# A helical minibinder against a Verrucomicrobiota response regulator receiver

The target is a response regulator receiver protein from Verrucomicrobiota, and the sequence used may represent one domain of a modular protein. Its binding site is formed largely by loops, with neighbouring helical residues and an extended C-terminal tail. The binder has 72 residues and three helices. All structures, and every gain, loss or lack of change in binding described here, are estimated by computation rather than measured.

Target sequence: MRNRRCQILVAEDDDNDALLLTRAFEKSGLEHSISRVADGQEAVDYLAGMTPFLDRTLFPLPDLLLLDLKMPRMGGFEVLAWLGNRPDLQLLPVVVLSSSSLPEDIAKARELGARDYKVKPVEFADLVRLVQHLHSCYLGPEPEFALPTPSLIGSSDAPSPKFNGG

Starting binder sequence: MSERERRERLIREIEAEIRYLERALSDPRYRELYERRARRFWGDPDAVEKVLRKIERQIEYLKRELERVRRQ

The predicted pose of the binder on its target:
């Protein structure tokens, strides 16, 4: 089975954390395309195809979203809540990658539809192992059998009230 | 911002969302992505169909809202 080049969107406001993540993918020898947005509003704009992210050749639809919780303008919880109202994004796997290990943050992220929650490792070697794990779960060759299934995020049949005037 | 300006902004926002969702239904790249995600991450054999139906329902809702707002 041929390895496919995947598109990863990383929502991370800290330049150092974004750089370390990129280096971890490089160290792992994984050939994936990484796009970065620096806050939750950019993440929403990217995912919704809003200006300047209209051209999907330049700004590819992601195979995986890696989402930090603490970001300016719009945090990761707000991004997750927004995703729950987007029928076009319901099948996108979202993994929270956060410095927080608080049980309430983990529970809230999963309630809002995150497929997984990973605490940012302190050591670079552990970050390399984490990205190898993410590759195996989300980005590597398709398994012969499907992975265990979560419920669909935002599975209501009712239309989203996105344009409530007022 | 005046009531007319707020209404015109709302119309433009609804129109933009309809265009995006219609692209999600018609562009083969979106269909291919939904199928790949469903195959890999979702055991429900109807997952793509459910997503497409939700998108269609949202478009229908937005078109009705657009007509209502335009008639004000």

Each round mutates the best design so far and is compared with it. Mutations always refer to the binder.

## Helix 2 and its neighbours

Round 1 introduces Phe41Ile in helix 2, and predicted binding is reduced. Phe41 lies against target Pro93, Arg115, Tyr138 and Leu147, and its backbone hydrogen-bonds to Arg115. The isoleucine variant cannot be placed reliably, so its contacts are unknown, but a smaller, branched side chain probably covers this patch less well than a flat ring.

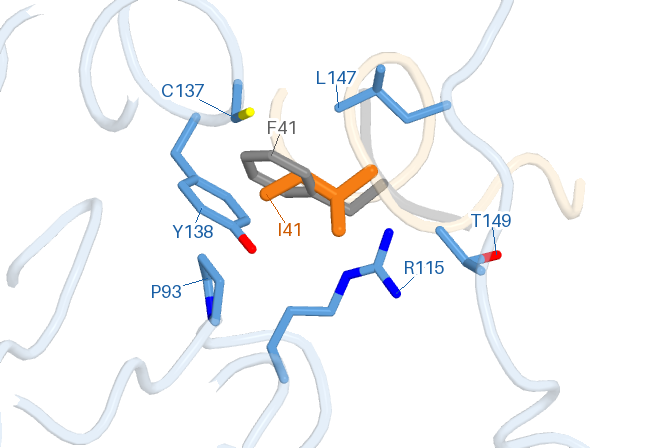
Phe41Ile near target Pro93, Arg115, Tyr138 and Leu147, with the old side chain gray, the new one orange and target residues blue. Each close-up shows one of several predicted models, with close polar atoms joined by dashes; the discussion ignores those that don't recur across predictions.

Round 2 combines Glu17Leu in helix 1 with Tyr61Thr in helix 3, and the modelled interaction gets weaker. Glu17 forms a salt bridge with target Arg86 and rests on Phe163, whereas leucine only grazes Arg86. Tyr61 lies against target Pro159, while threonine finds no lasting partner. Either loss could contribute.

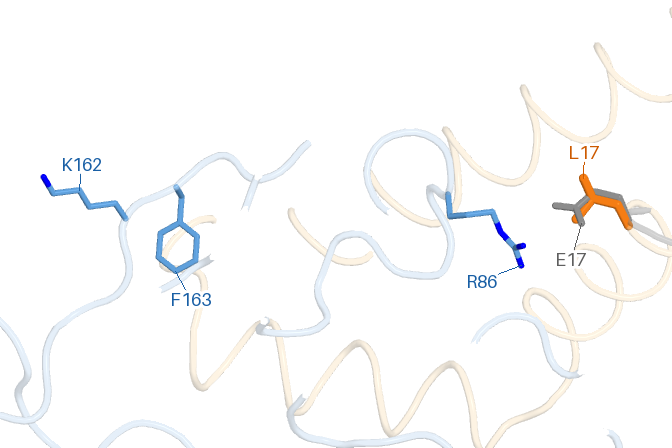
Glu17Leu beside target Arg86, Lys162 and Phe163.

In round 3, Arg37Ile in helix 2 lowers predicted affinity. Arg37 hydrogen-bonds to the backbone of target Pro62 and lies along Leu91 and Leu92. With isoleucine, the model settles on no dependable binding arrangement, leaving the cause uncertain.

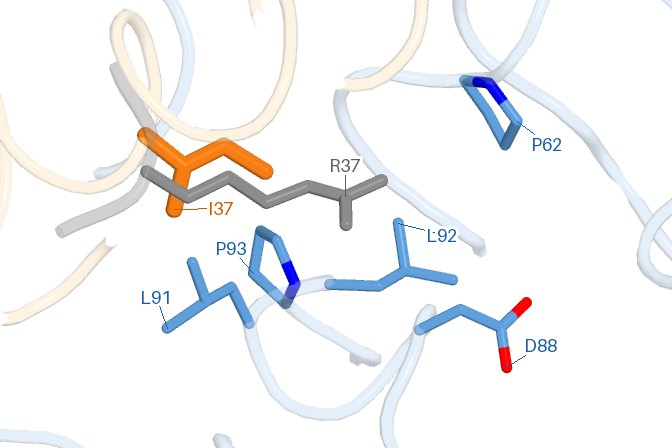
Arg37Ile among target Pro62, Leu91, Leu92 and Pro93.

Round 4 tries Arg37Leu, and computed binding goes up. Leucine gives up the Pro62 hydrogen bond and sits against target Asp63, Leu91 and Pro93. Further along the helix, binder Arg29 and Tyr30 gain hydrogen bonds to target Thr57 and Arg56, respectively, although a few contacts elsewhere are lost. Since isoleucine is equally nonpolar, shape probably matters: leucine branches further from the backbone and suits a helix better. Arg37Leu is carried forward.

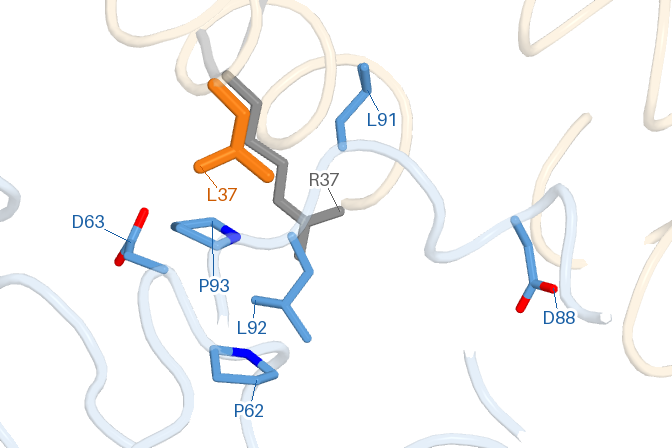
Arg37Leu with target Pro62, Asp63, Leu91 and Pro93.

## Helices 1 and 3

Lys54Met, in round 5, leaves predicted binding essentially unchanged. In helix 3, the lysine's hydrogen bond to target Gln90 gives way to methionine packing against Pro87 and Gln90, apparently an even trade. The mutation is not adopted in this round.

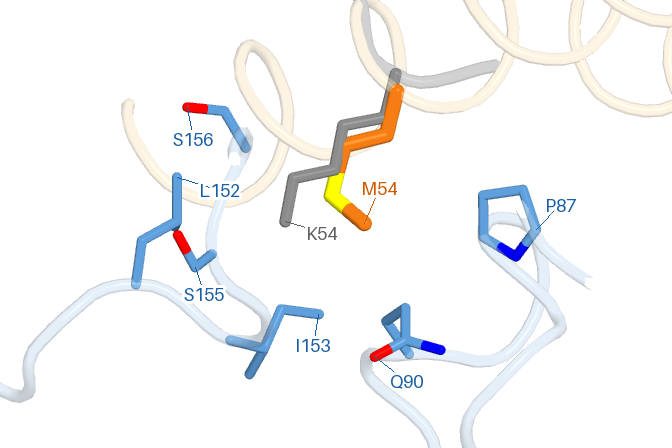
Lys54Met next to target Pro87, Gln90 and Ile153.

Round 6 tests Arg9Asn in helix 1, with no clear change in computed binding. Neither side chain makes sustained contact with the target, which probably explains the tolerance. Arg9 stays.

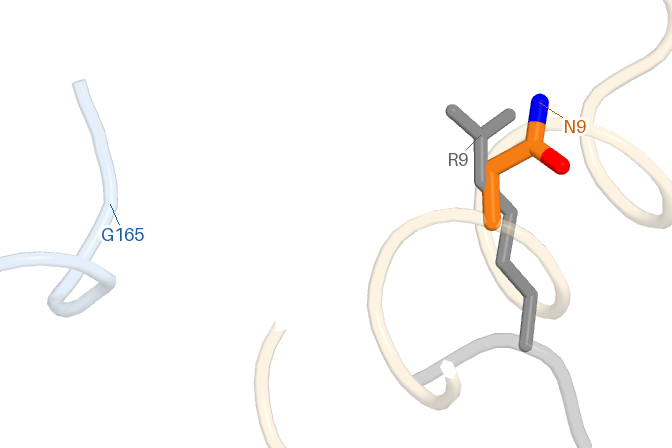
Arg9Asn, shown with target Gly165.

Round 7 pairs Glu13Arg with Lys54Met, and predicted affinity increases. Position 13, in helix 1, has no persistent target contact before or after. Met54 replaces the Gln90 hydrogen bond with packing against target Pro87 and Ala158. Lys54Met alone was neutral, and the contacts do not explain why the pair does better. Both mutations are carried forward.

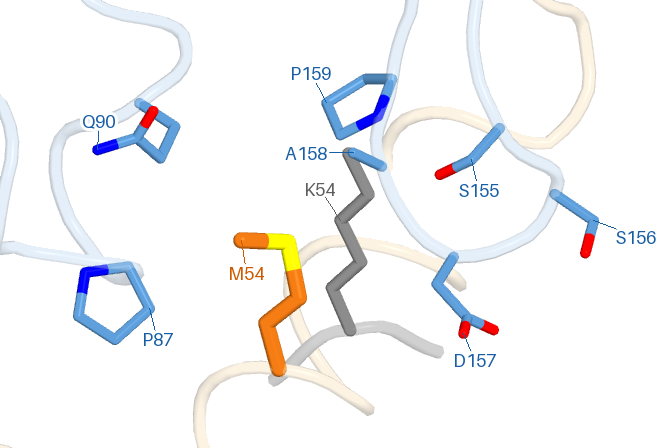
Lys54Met near target Pro87, Gln90 and Ala158.

With Tyr20Ser in round 8, the modelled interaction gets stronger. In helix 1, the tyrosine rests on target Ala48 and Gly49. The much smaller serine hydrogen-bonds to the Ala48 backbone and to Arg86, while binder Tyr61 gains contact with target Pro161. A short side chain whose hydroxyl can both donate and accept hydrogen bonds seems to suit this polar spot better than a bulky ring. Ser20 joins the best design so far.

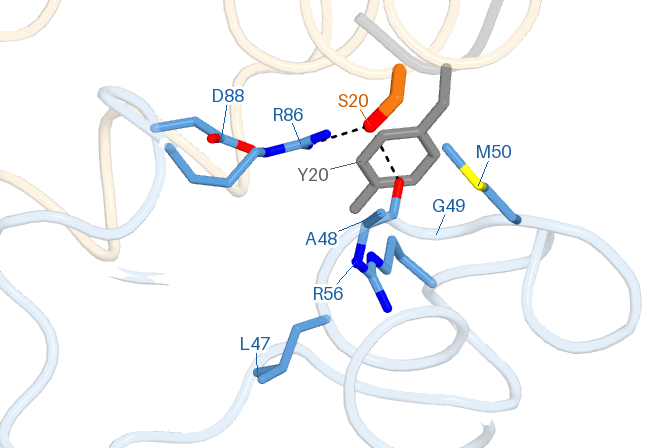
Tyr20Ser beside target Ala48, Gly49 and Arg86.

Round 9 makes the reversion Arg13Glu, and predicted binding is about the same. The arginine only brushes target Asn164, and glutamate has no regular partner. Arg13 is retained, but its charge appears to matter little in this background, which argues against crediting it alone for round 7.

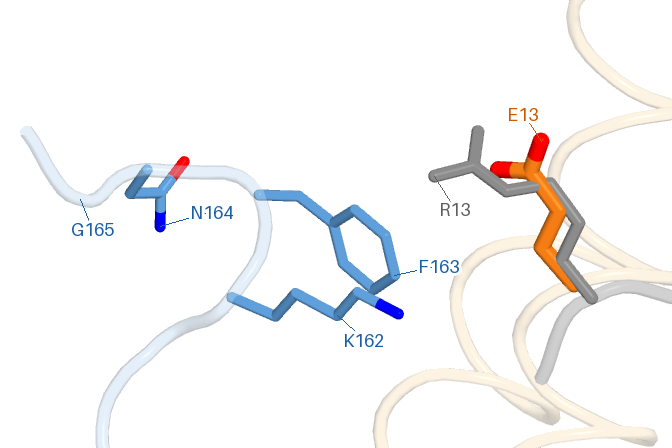
Arg13Glu near target Phe163 and Asn164.

In round 10, Arg6Lys in helix 1 has no appreciable effect on predicted affinity. The positive charge is preserved, and neither residue engages the target consistently. Elsewhere, binder Arg57 gains a salt bridge with target Asp157 and binder Tyr61 leaves Pro161. Arg6 stays.

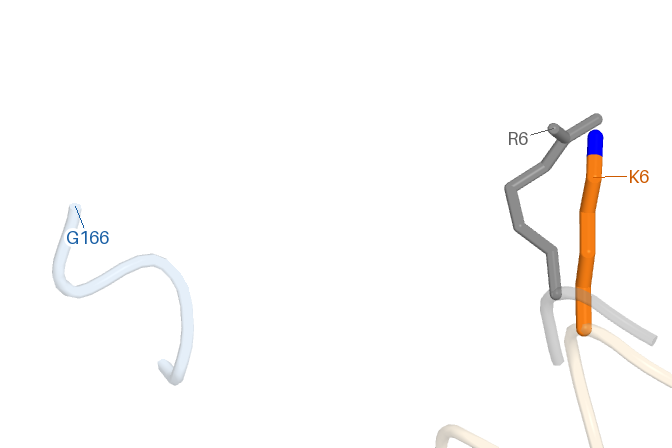
Arg6Lys, shown with target Gly166.

## The surfaces around target Leu91, Arg56 and Tyr138

Round 11 introduces Val51Trp in helix 3, and computed binding drops sharply. Valine sits against target Leu91, whereas tryptophan hydrogen-bonds to the Pro87 backbone and presses on Asp88. Binder Tyr34 loses both its packing and its hydrogen bond with Asp88, and binder Phe41 parts from target Arg115. Helix 1 picks up new contacts, but the large indole probably crowds out better ones.

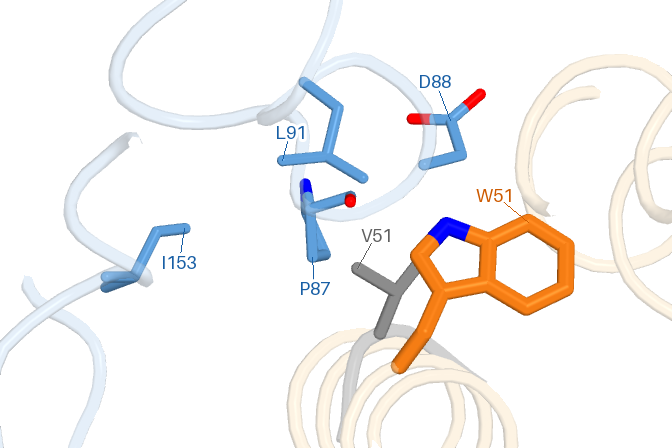
Val51Trp among target Pro87, Asp88 and Leu91.

In round 12, Tyr30Phe in helix 2 greatly reduces predicted binding. The ring still contacts target Leu61, but removing the hydroxyl eliminates the hydrogen bond to Arg56. Binder Arg23 also shifts its hydrogen bond from the backbone of target Leu54 to that of Ala48. The hydroxyl may therefore help position this whole edge of the interface.

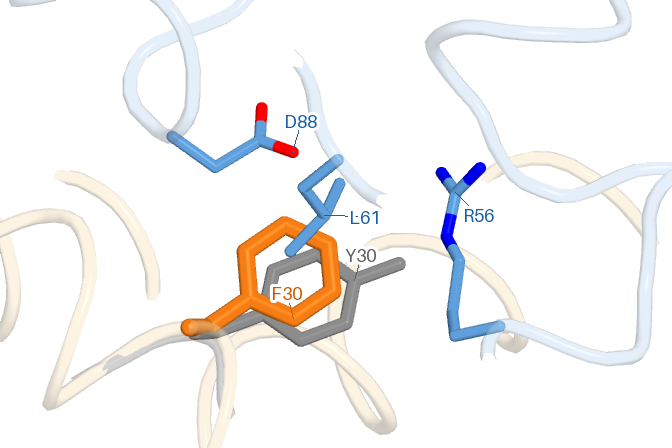
Tyr30Phe with target Arg56 and Leu61.

Round 13 tests Arg40Asn in helix 2, and the modelled interaction gets much weaker. Arg40 hydrogen-bonds to the backbones of target Cys137, Tyr138, Gly140 and Pro141, and lies along Tyr138, Leu139 and Glu142. A guanidinium group is well suited to the carbonyls exposed at the end of a helix. Asparagine, probably too short to reach them, makes only glancing contact with target Pro143. The binder shifts, and its Leu37 and Trp42 lose contact with target Pro93 and Leu91, respectively.

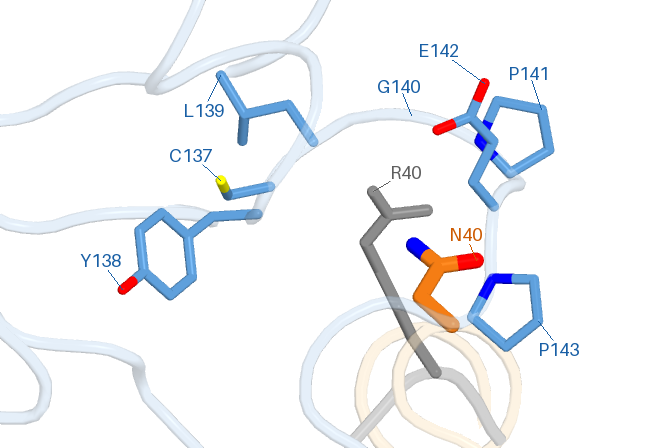
Arg40Asn beside the target segment from Cys137 to Pro143.

## Helix 1 and the charged edges

Round 14 combines Ser20Asp with Arg36Glu, and predicted affinity decreases steeply. Beforehand, Ser20 hydrogen-bonds to target Ala48 and Arg86, and Arg36 in helix 2 forms a salt bridge with target Asp63 despite lying near the like-charged Arg4. The variant yields no trustworthy complex. Aspartate cannot donate a hydrogen bond as serine does, and glutamate could repel Asp63, but the two effects cannot be separated.

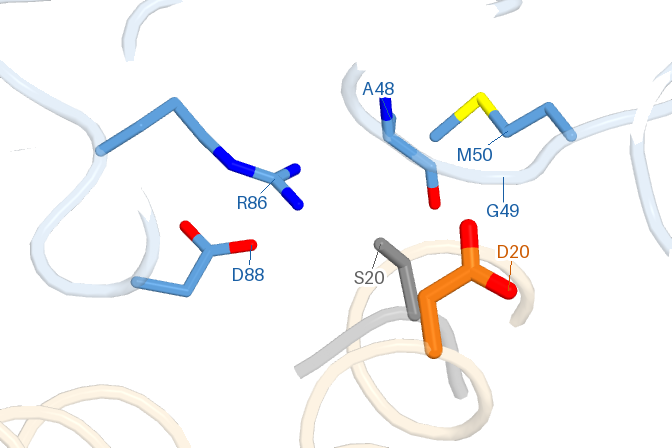
Ser20Asp near target Ala48, Arg86 and Asp88, with the variant laid onto the earlier design's pose.

Arg6Leu, in round 15, leaves computed binding roughly level. Like arginine and lysine here, leucine stays clear of lasting target contact, so this position appears indifferent to charge. The mutation is not kept.

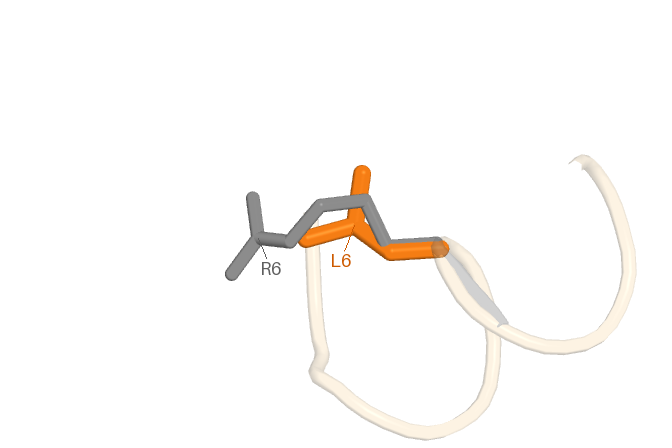
Arg6Leu, with the old binder laid onto the new pose and no target residue close enough to draw.

Round 16 tests Glu17Leu alone, and predicted binding is reduced. Leucine contacts target Met50 but gives up the Arg86 salt bridge and the packing on Phe163, while binder Tyr61 loses target Pro161. Together with round 2, this suggests that nonpolar contact does not replace the charge pairing. Glu17 is retained.

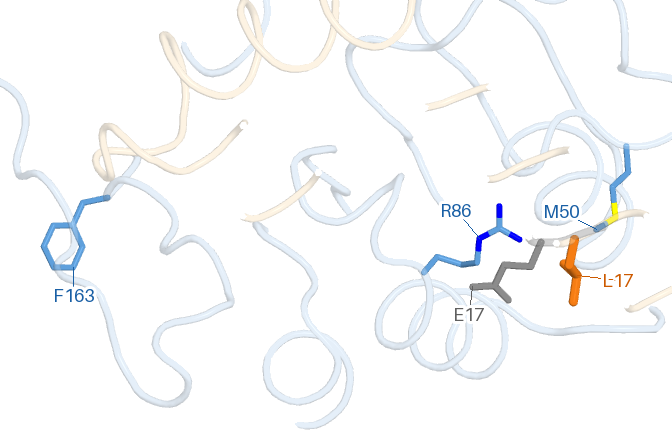
Glu17Leu among target Met50, Arg86 and Phe163.

## The complete interface

The overall best design comes from round 8 and carries Glu13Arg, Tyr20Ser, Arg37Leu and Lys54Met. Its predicted binding is greatly improved over the start, and its interface is modelled with confidence.

Final binder sequence: MSERERRERLIRRIEAEIRSLERALSDPRYRELYERLARRFWGDPDAVEKVLRMIERQIEYLKRELERVRRQ

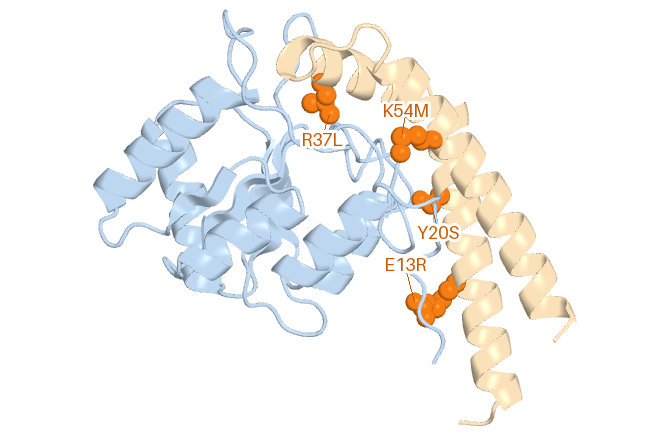
The whole final complex, with the target pale blue, the binder pale orange and side chains that differ from the start as orange spheres.

The predictions favor a binder whose helix 2 combines fitted nonpolar packing with well-placed hydrogen bonds. It needs leucine at 37 against target Leu91 and Pro93, an aromatic ring at 41 against Pro93, Arg115 and Tyr138, arginine at 40 for the backbone around Tyr138, and tyrosine at 30 for Arg56. In helix 1, they favor glutamate at 17 and a small hydroxyl side chain at 20, both engaging target Arg86. In helix 3, compact valine at 51 suits target Leu91.

Binder Tyr34 and Trp42 also contact the Leu91 region, but neither was varied. Binder positions 6, 9, 13 and 54 tolerate the single changes tried. The predictions disfavor isoleucine at 37 or 41, leucine at 17, tryptophan-sized bulk at 51, loss of the hydroxyl at 30, a short side chain at 40, and acidic residues introduced together at 20 and 36.